Designing a minibinder against a phage tail collar protein

The target was a phage tail collar domain containing protein from an uncultured Caudovirales phage, possibly just one domain of it.

Target sequence: MAVNLSPVGNGFQFLSSTTPNVPLAGGYIYTYQAGSSTPQATYTDSTGATANTNPIVLGTDGRPPNEIWFLSGYNYKFVLTDASNNVIQTLDNLYGIIGTTPSVSAVPSGGIIMWSGSIGSIPSGYVLCNGSSGTPDLRDRFVVGAGNSYSVGNNGGFASSGVVTSSGTNNPLYYALAFIQKT

Starting design: SLKRLVAEKLKNGEFTVSPEKPFKVYQIGDYRIAVQLDESDGKTALATIIKGNKAVEQIEGIRL

This is the structural model for those sequences.
Amino acid sequence: MAVNLSPVGNGFQFLSSTTPNVPLAGGYIYTYQAGSSTPQATYTDSTGATANTNPIVLGTDGRPPNEIWFLSGYNYKFVLTDASNNVIQTLDNLYGIIGTTPSVSAVPSGGIIMWSGSIGSIPSGYVLCNGSSGTPDLRDRFVVGAGNSYSVGNNGGFASSGVVTSSGTNNPLYYALAFIQKT
Amino acid sequence: SLKRLVAEKLKNGEFTVSPEKPFKVYQIGDYRIAVQLDESDGKTALATIIKGNKAVEQIEGIRL
Repeated sequence: MAVNLSPVGNGFQFLSSTTPNVPLAGGYIYTYQAGSSTPQATYTDSTGATANTNPIVLGTDGRPPNEIWFLSGYNYKFVLTDASNNVIQTLDNLYGIIGTTPSVSAVPSGGIIMWSGSIGSIPSGYVLCNGSSGTPDLRDRFVVGAGNSYSVGNNGGFASSGVVTSSGTNNPLYYALAFIQKT
Repeated sequence: SLKRLVAEKLKNGEFTVSPEKPFKVYQIGDYRIAVQLDESDGKTALATIIKGNKAVEQIEGIRL
């Protein structure tokens, strides 16, 4: 199953709340879906194959016995207790750690942006607007603002105006960028 | 088995969990039994059996 690393408990030694510098031996971490008391399992490693117990039982050293990984798509609430089940701390709204490149994009699905890199290096989550995969074919086209005289998806114009001048080229100075659509 | 005994104690009310007290720890011999209500349905519990400072078994979906 897809899992993300917990921001809490990995590499941690939990300490007694009443005796300084003493590990919280045998303490409990109860794990819930964020904002609720619905129990939610955590997982022992990045494979997501094996669930931790719930509660997670801290060892004699005050450490979790395994790593703590969150099921993807869930945020968590932890309730930390001592071995006598006295609540020490509640940590709500814990988000799983996503790698150095978050999958959350500022560009909504169907959004189109311009890409200055090569066609072969289009970022993951984007496709070239070439008419495939539900994209408009924007190659060799200018874009006009829709919403008044034009409806979204309209196309038109001519590849050539039919006007011929005797004095030179009609090509405005241009710079090509790829149009890519967020999937 | 100890798993069966724990489940029986939850079903017969000897061990209790409720929305007011949704997690408790009980003792059977040398074992601690951490019991937690599944508040999503309020009708099932899970129990973790602990010896020393190690969870040794877990029972899910105990009908209350």

Nothing here was measured: all structures and effects on binding came from computation.

The 64-residue binder laid four strands against the target. On its first strand, Phe23 rested on target Tyr30, Asn85 and Val87, and Val25 on target Tyr28 and Asn85. Its second strand presented Arg32 to target Tyr28 and Ala83, and Gln36 to target Tyr30, Tyr32 and Pro39. The other two strands lay along the target's stretch from Thr53 to Val57, while binder loops reached target residues 37 to 39 and Thr60. Each trial was built on, and compared with, the best design so far, called the parent sequence.

Trial 1. Following two swaps, serine 40 to leucine and threonine 48 to valine, the binder was predicted to bind much less tightly. Ser40, in a loop, had rested on target Thr38. Thr48, on the third strand, had touched target Thr53 and hydrogen-bonded to the backbone of target Asn54. The variant could not be placed reliably. Valine has threonine's shape without its hydroxyl, so the missing bond was a plausible cause, though Leu40 may have contributed.

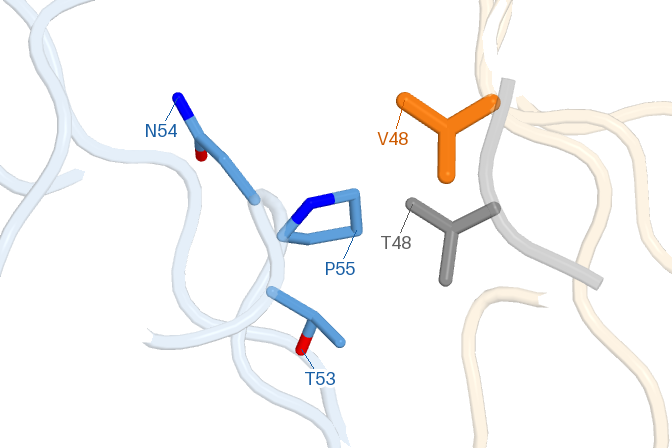
Threonine 48 to valine near target Thr53, Asn54 and Pro55, with the old side chain gray, the new one orange and target residues blue. Dashes in these pictures mark polar contacts in a single prediction; the text goes by what most predictions agree on, which may be fewer bonds.

Trial 2. With arginine 32 to glutamine and threonine 48 to isoleucine, predicted affinity decreased sharply. Arg32 had hydrogen-bonded to target Tyr28 and the backbone of target Ala83. Glutamine is shorter and uncharged, and isoleucine has no hydroxyl to offer target Asn54. No dependable complex emerged, and this trial alone could not divide the blame.

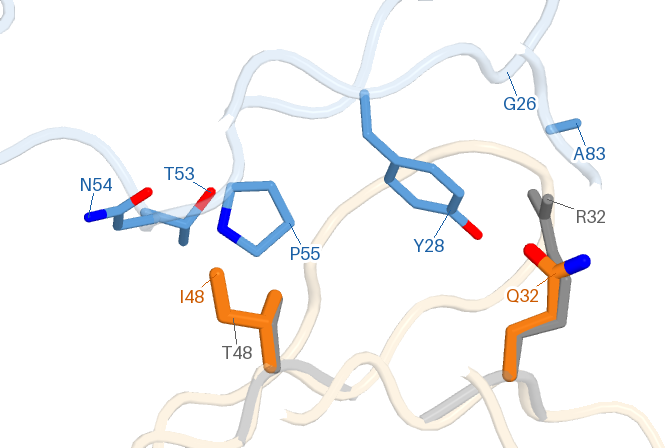
Arginine 32 to glutamine and threonine 48 to isoleucine, overlaid on the parent's pose near target Tyr28, Asn54 and Ala83.

Trial 3. Computed binding strength for threonine 48 to asparagine seemed far lower than for the parent sequence. This swap alone left the binder's placement uncertain. Asparagine can form hydrogen bonds, so polarity was evidently not enough. Threonine's compact, branched side chain suits a strand and probably held its hydroxyl at the right distance from target Asn54.

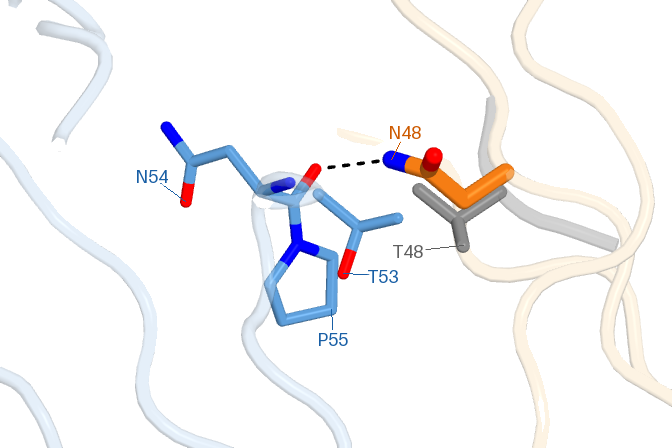
Threonine 48 to asparagine beside target Thr53, Asn54 and Pro55.

Trial 4. The predicted outcome of arginine 32 to glutamine, now alone, was a loss of binding. Gln32 only grazed target Tyr28 and made neither of arginine's hydrogen bonds, presumably for lack of reach. Binder Asn53 also lost its bond to target Thr60. The loss was milder than in trial 2, suggesting that Ile48 had added harm there.

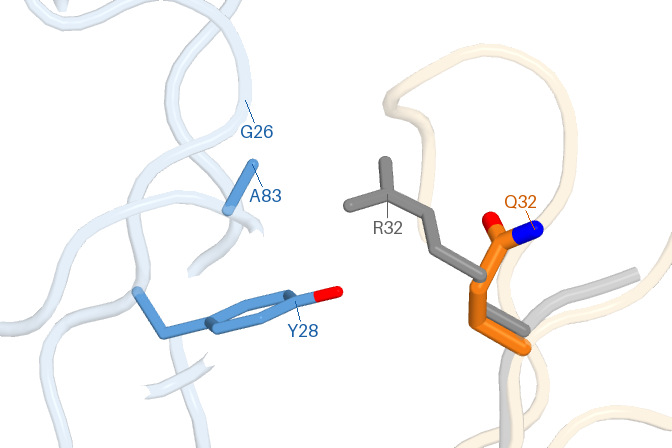
Arginine 32 to glutamine near target Gly26, Tyr28 and Ala83.

Trial 5. After leucine 46 to tyrosine, the binder was expected to hold the target far more weakly. Leu46, on the third strand, had nestled against target Pro39 and Asn54. The variant had no trustworthy position on the target, perhaps because the large, rigid ring did not fit that space.

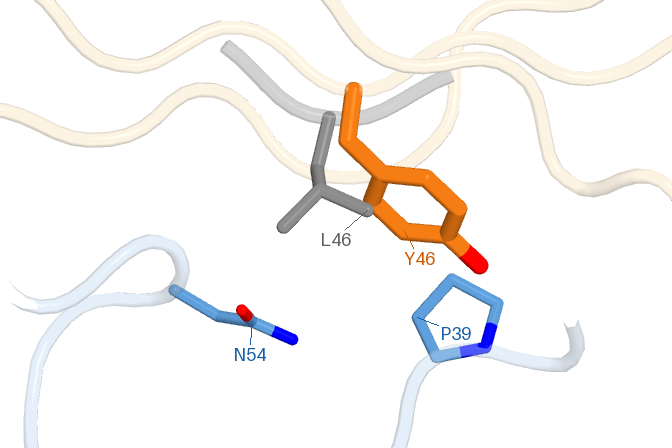
Leucine 46 to tyrosine beside target Pro39 and Asn54.

Trial 6. The modelled affinity of the arginine 32 to tyrosine variant fell steeply. No convincing arrangement of the two proteins was found. A ring might seem a good partner for target Tyr28, but it probably could not replace the long, flexible side chain that bonded to both that residue and target Ala83.

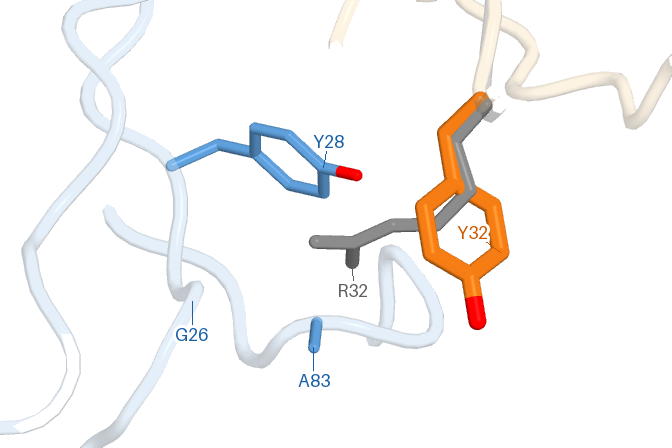
Arginine 32 to tyrosine, overlaid on the parent's pose near target Gly26, Tyr28 and Ala83.

Trial 7. With valine 25 to glutamate and isoleucine 50 to phenylalanine, predicted binding looked much weaker than the parent's. Val25 and Ile50, the latter on the third strand, had both leaned on target Tyr28, with Ile50 also meeting target Val57. The variant's docking was unreliable. Either a charge or extra bulk could have spoiled this largely nonpolar packing.

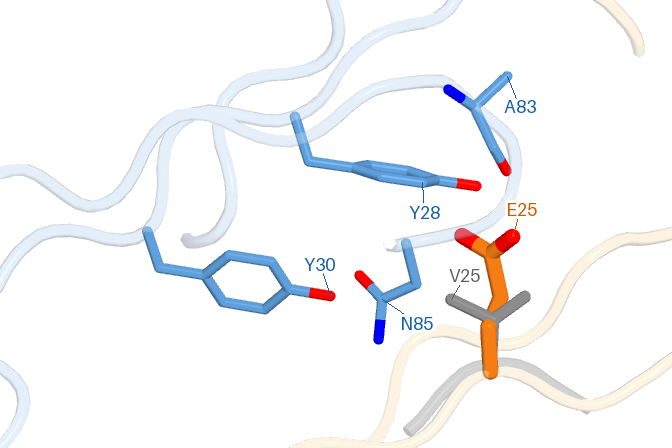
Valine 25 to glutamate, overlaid on the parent's pose near target Tyr28, Tyr30 and Asn85.

Trial 8. Threonine 48 to serine with isoleucine 50 to methionine brought a large predicted loss of binding. The binder's position was again unresolved. Serine kept a hydroxyl for target Asn54, and methionine stayed nonpolar for target Tyr28 and Val57. Both swaps, however, removed branching near the backbone, which may have loosened the third strand. Their separate effects were unknown.

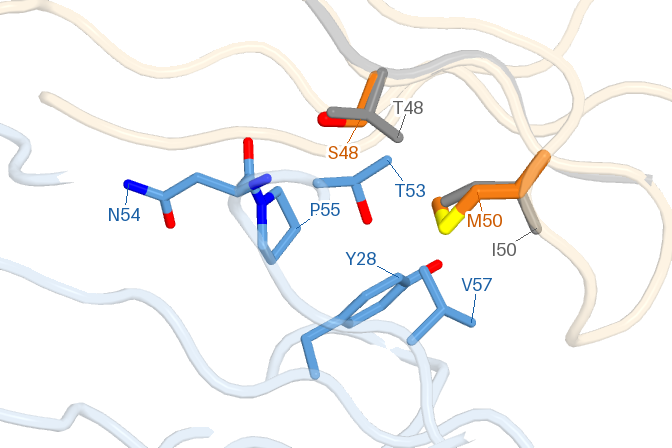
Threonine 48 to serine and isoleucine 50 to methionine, overlaid on the parent's pose near target Tyr28, Asn54 and Val57.

Trial 9. Following serine 40 to phenylalanine, the binder was predicted to bind less tightly. The ring rested on target Thr38, as serine had, and found no new partner. Binder Gln36 even gained hydrogen bonds to target Tyr32 and the backbone of target Asn54, so the contacts did not explain the decline.

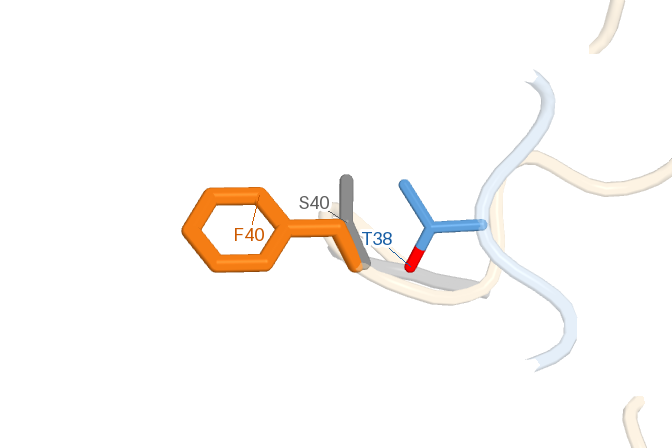
Serine 40 to phenylalanine beside target Thr38.

Trial 10. The computed affinity of the leucine 46 to glutamine variant was roughly maintained. Gln46 only brushed target Pro39 and Asn54, and binder Asp38 lost its contact with that proline. Read alongside trial 5, this suggested that position 46 supplied little binding but had limited room. The parent sequence was kept.

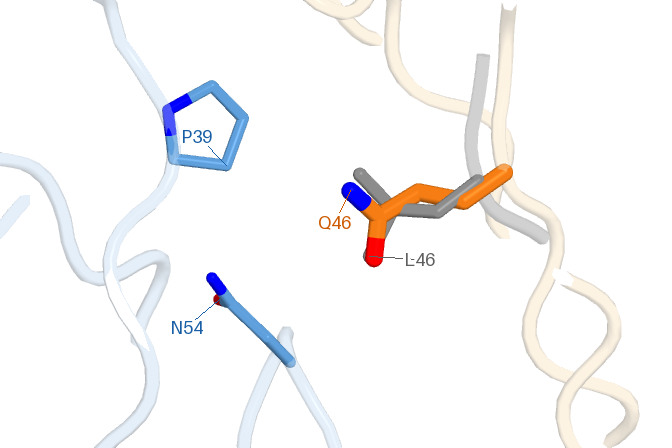
Leucine 46 to glutamine beside target Pro39 and Asn54.

Trial 11. Predicted binding strength for phenylalanine 23 to arginine appeared higher than for the parent sequence. Arg23 gave up packing against target Asn85 and Val87, but kept the contact with target Tyr30 and the backbone hydrogen bond to Asn85. It added a hydrogen bond to target Tyr32, as did binder Gln36, while binder Leu46 lost its packing on target Asn54. Arginine's long stem and polar tip likely let it serve both tyrosines. This variant became the parent sequence.

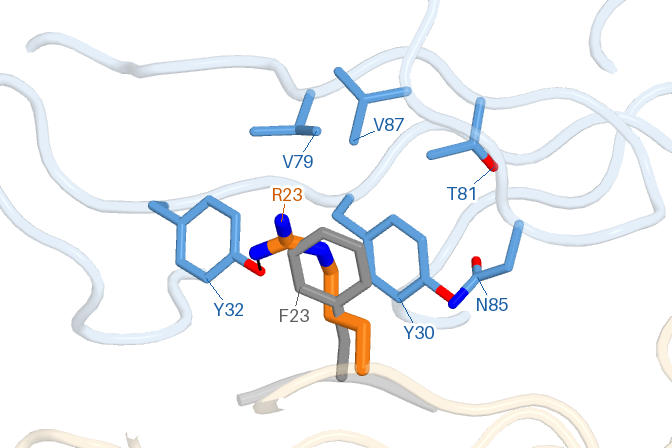
Phenylalanine 23 to arginine near target Tyr30, Tyr32, Asn85 and Val87.

Trial 12. The modelled outcome of leucine 37 to glutamate was no real change in binding. Both side chains, on the second strand, scarcely reached target Pro39, which probably explained why a charge was tolerated. Binder Asp38 lost its contact with that proline, again at no evident cost. The swap was not kept.

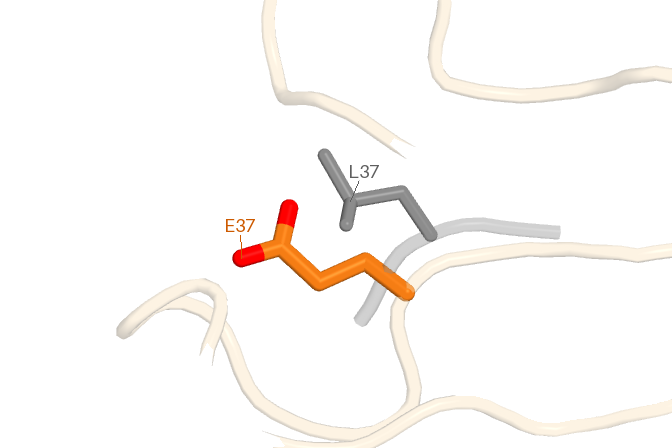
Leucine 37 to glutamate, with no target residue close enough to be drawn.

Trial 13. With valine 25 to tryptophan and arginine 32 to phenylalanine, the binder was expected to bind much less tightly. In this parent, Arg32 bonded to target Tyr28 and the backbones of target Gly26 and Ala83, which phenylalanine's side chain cannot do. Tryptophan may also have crowded target Tyr28 and Asn85. Without a credible complex, the two explanations could not be separated.

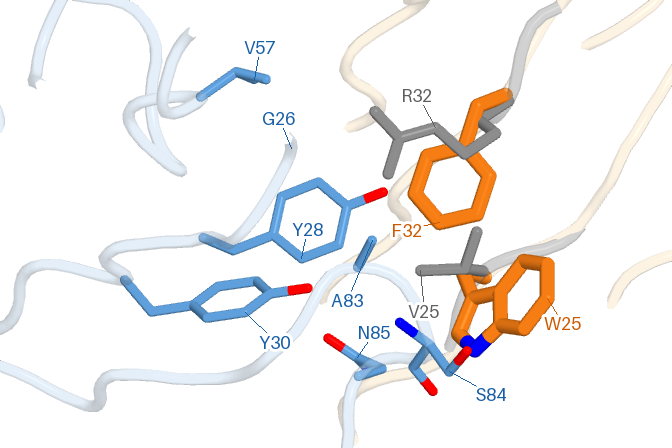
Valine 25 to tryptophan and arginine 32 to phenylalanine, overlaid on the parent's pose near target Gly26, Tyr28, Ala83 and Asn85.

Trial 14. For glutamine 36 to glutamate, predicted affinity decreased greatly. Glu36 still lay against target Tyr30 and bonded to target Tyr32, but other contacts shifted. Binder Arg32 lost its bond to target Ala83, and binder Ala34 left target Pro55. The backbone bond to target Asn85 passed from binder Arg23 to Lys24, while Arg23 gained packing on Asn85 and binder Val25 on target Ser84. A negative charge was probably costly to bury among the tyrosines, and the sheet may have slipped in response.

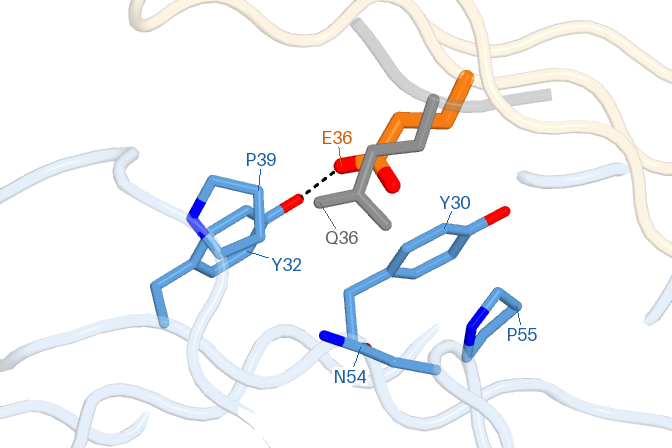
Glutamine 36 to glutamate near target Tyr30, Tyr32, Pro39 and Pro55.

Trial 15. With glutamine 36 to leucine and glycine 52 to aspartate, computed binding seemed stronger than the parent's. Leu36 gave up the hydrogen bond to target Tyr32 but packed against target Tyr30, Tyr32, Pro39 and Asn54, a ring-rich site suited to a nonpolar side chain. Binder residue 52, in a loop, hardly met target Thr60 before or after. The contacts pointed toward leucine, but neither swap was tested alone. Both were kept.

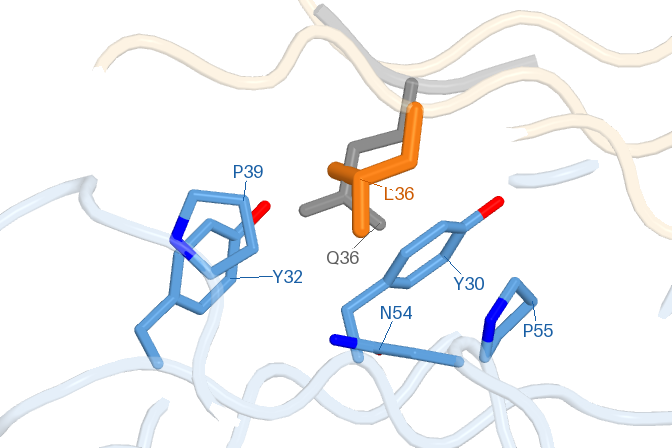
Glutamine 36 to leucine among target Tyr30, Tyr32, Pro39 and Asn54.

The best design overall thus carried Arg23, Leu36 and Asp52. It was predicted to bind far better than the starting design, through a confidently modelled interface.

Final design: SLKRLVAEKLKNGEFTVSPEKPRKVYQIGDYRIAVLLDESDGKTALATIIKDNKAVEQIEGIRL

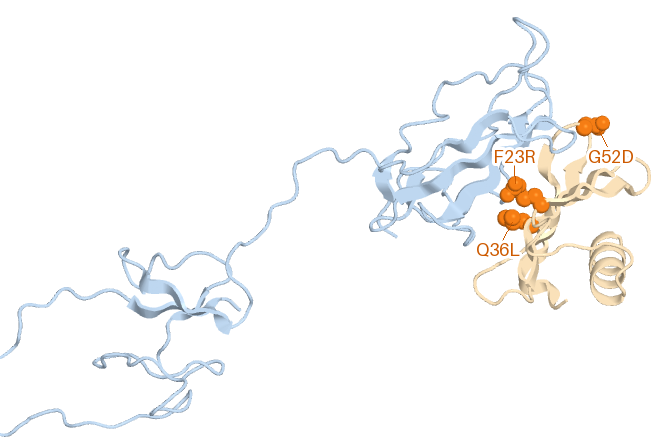
The whole final complex, with the target pale blue, the binder pale orange and the side chains changed from the start as orange spheres.

The predictions favored a binder sheet covering target Tyr28, Tyr30 and Tyr32, anchored by hydrogen bonds to the target's backbone. They favored arginine at binder position 23 for target Tyr30 and Tyr32, arginine at 32 for target Gly26, Tyr28 and Ala83, and threonine at 48 for target Asn54. Position 36 did best with an uncharged side chain, leucine in the company of Asp52. Branched nonpolar residues at 25 and 50 appeared to suit target Tyr28, although they were only changed in paired swaps. Binder positions 37 and 46 tolerated glutamate and glutamine respectively. The changes to avoid, on these predictions, were replacing binder Arg32 or Thr48, putting a negative charge at 36, and placing aromatic rings at 40 or 46.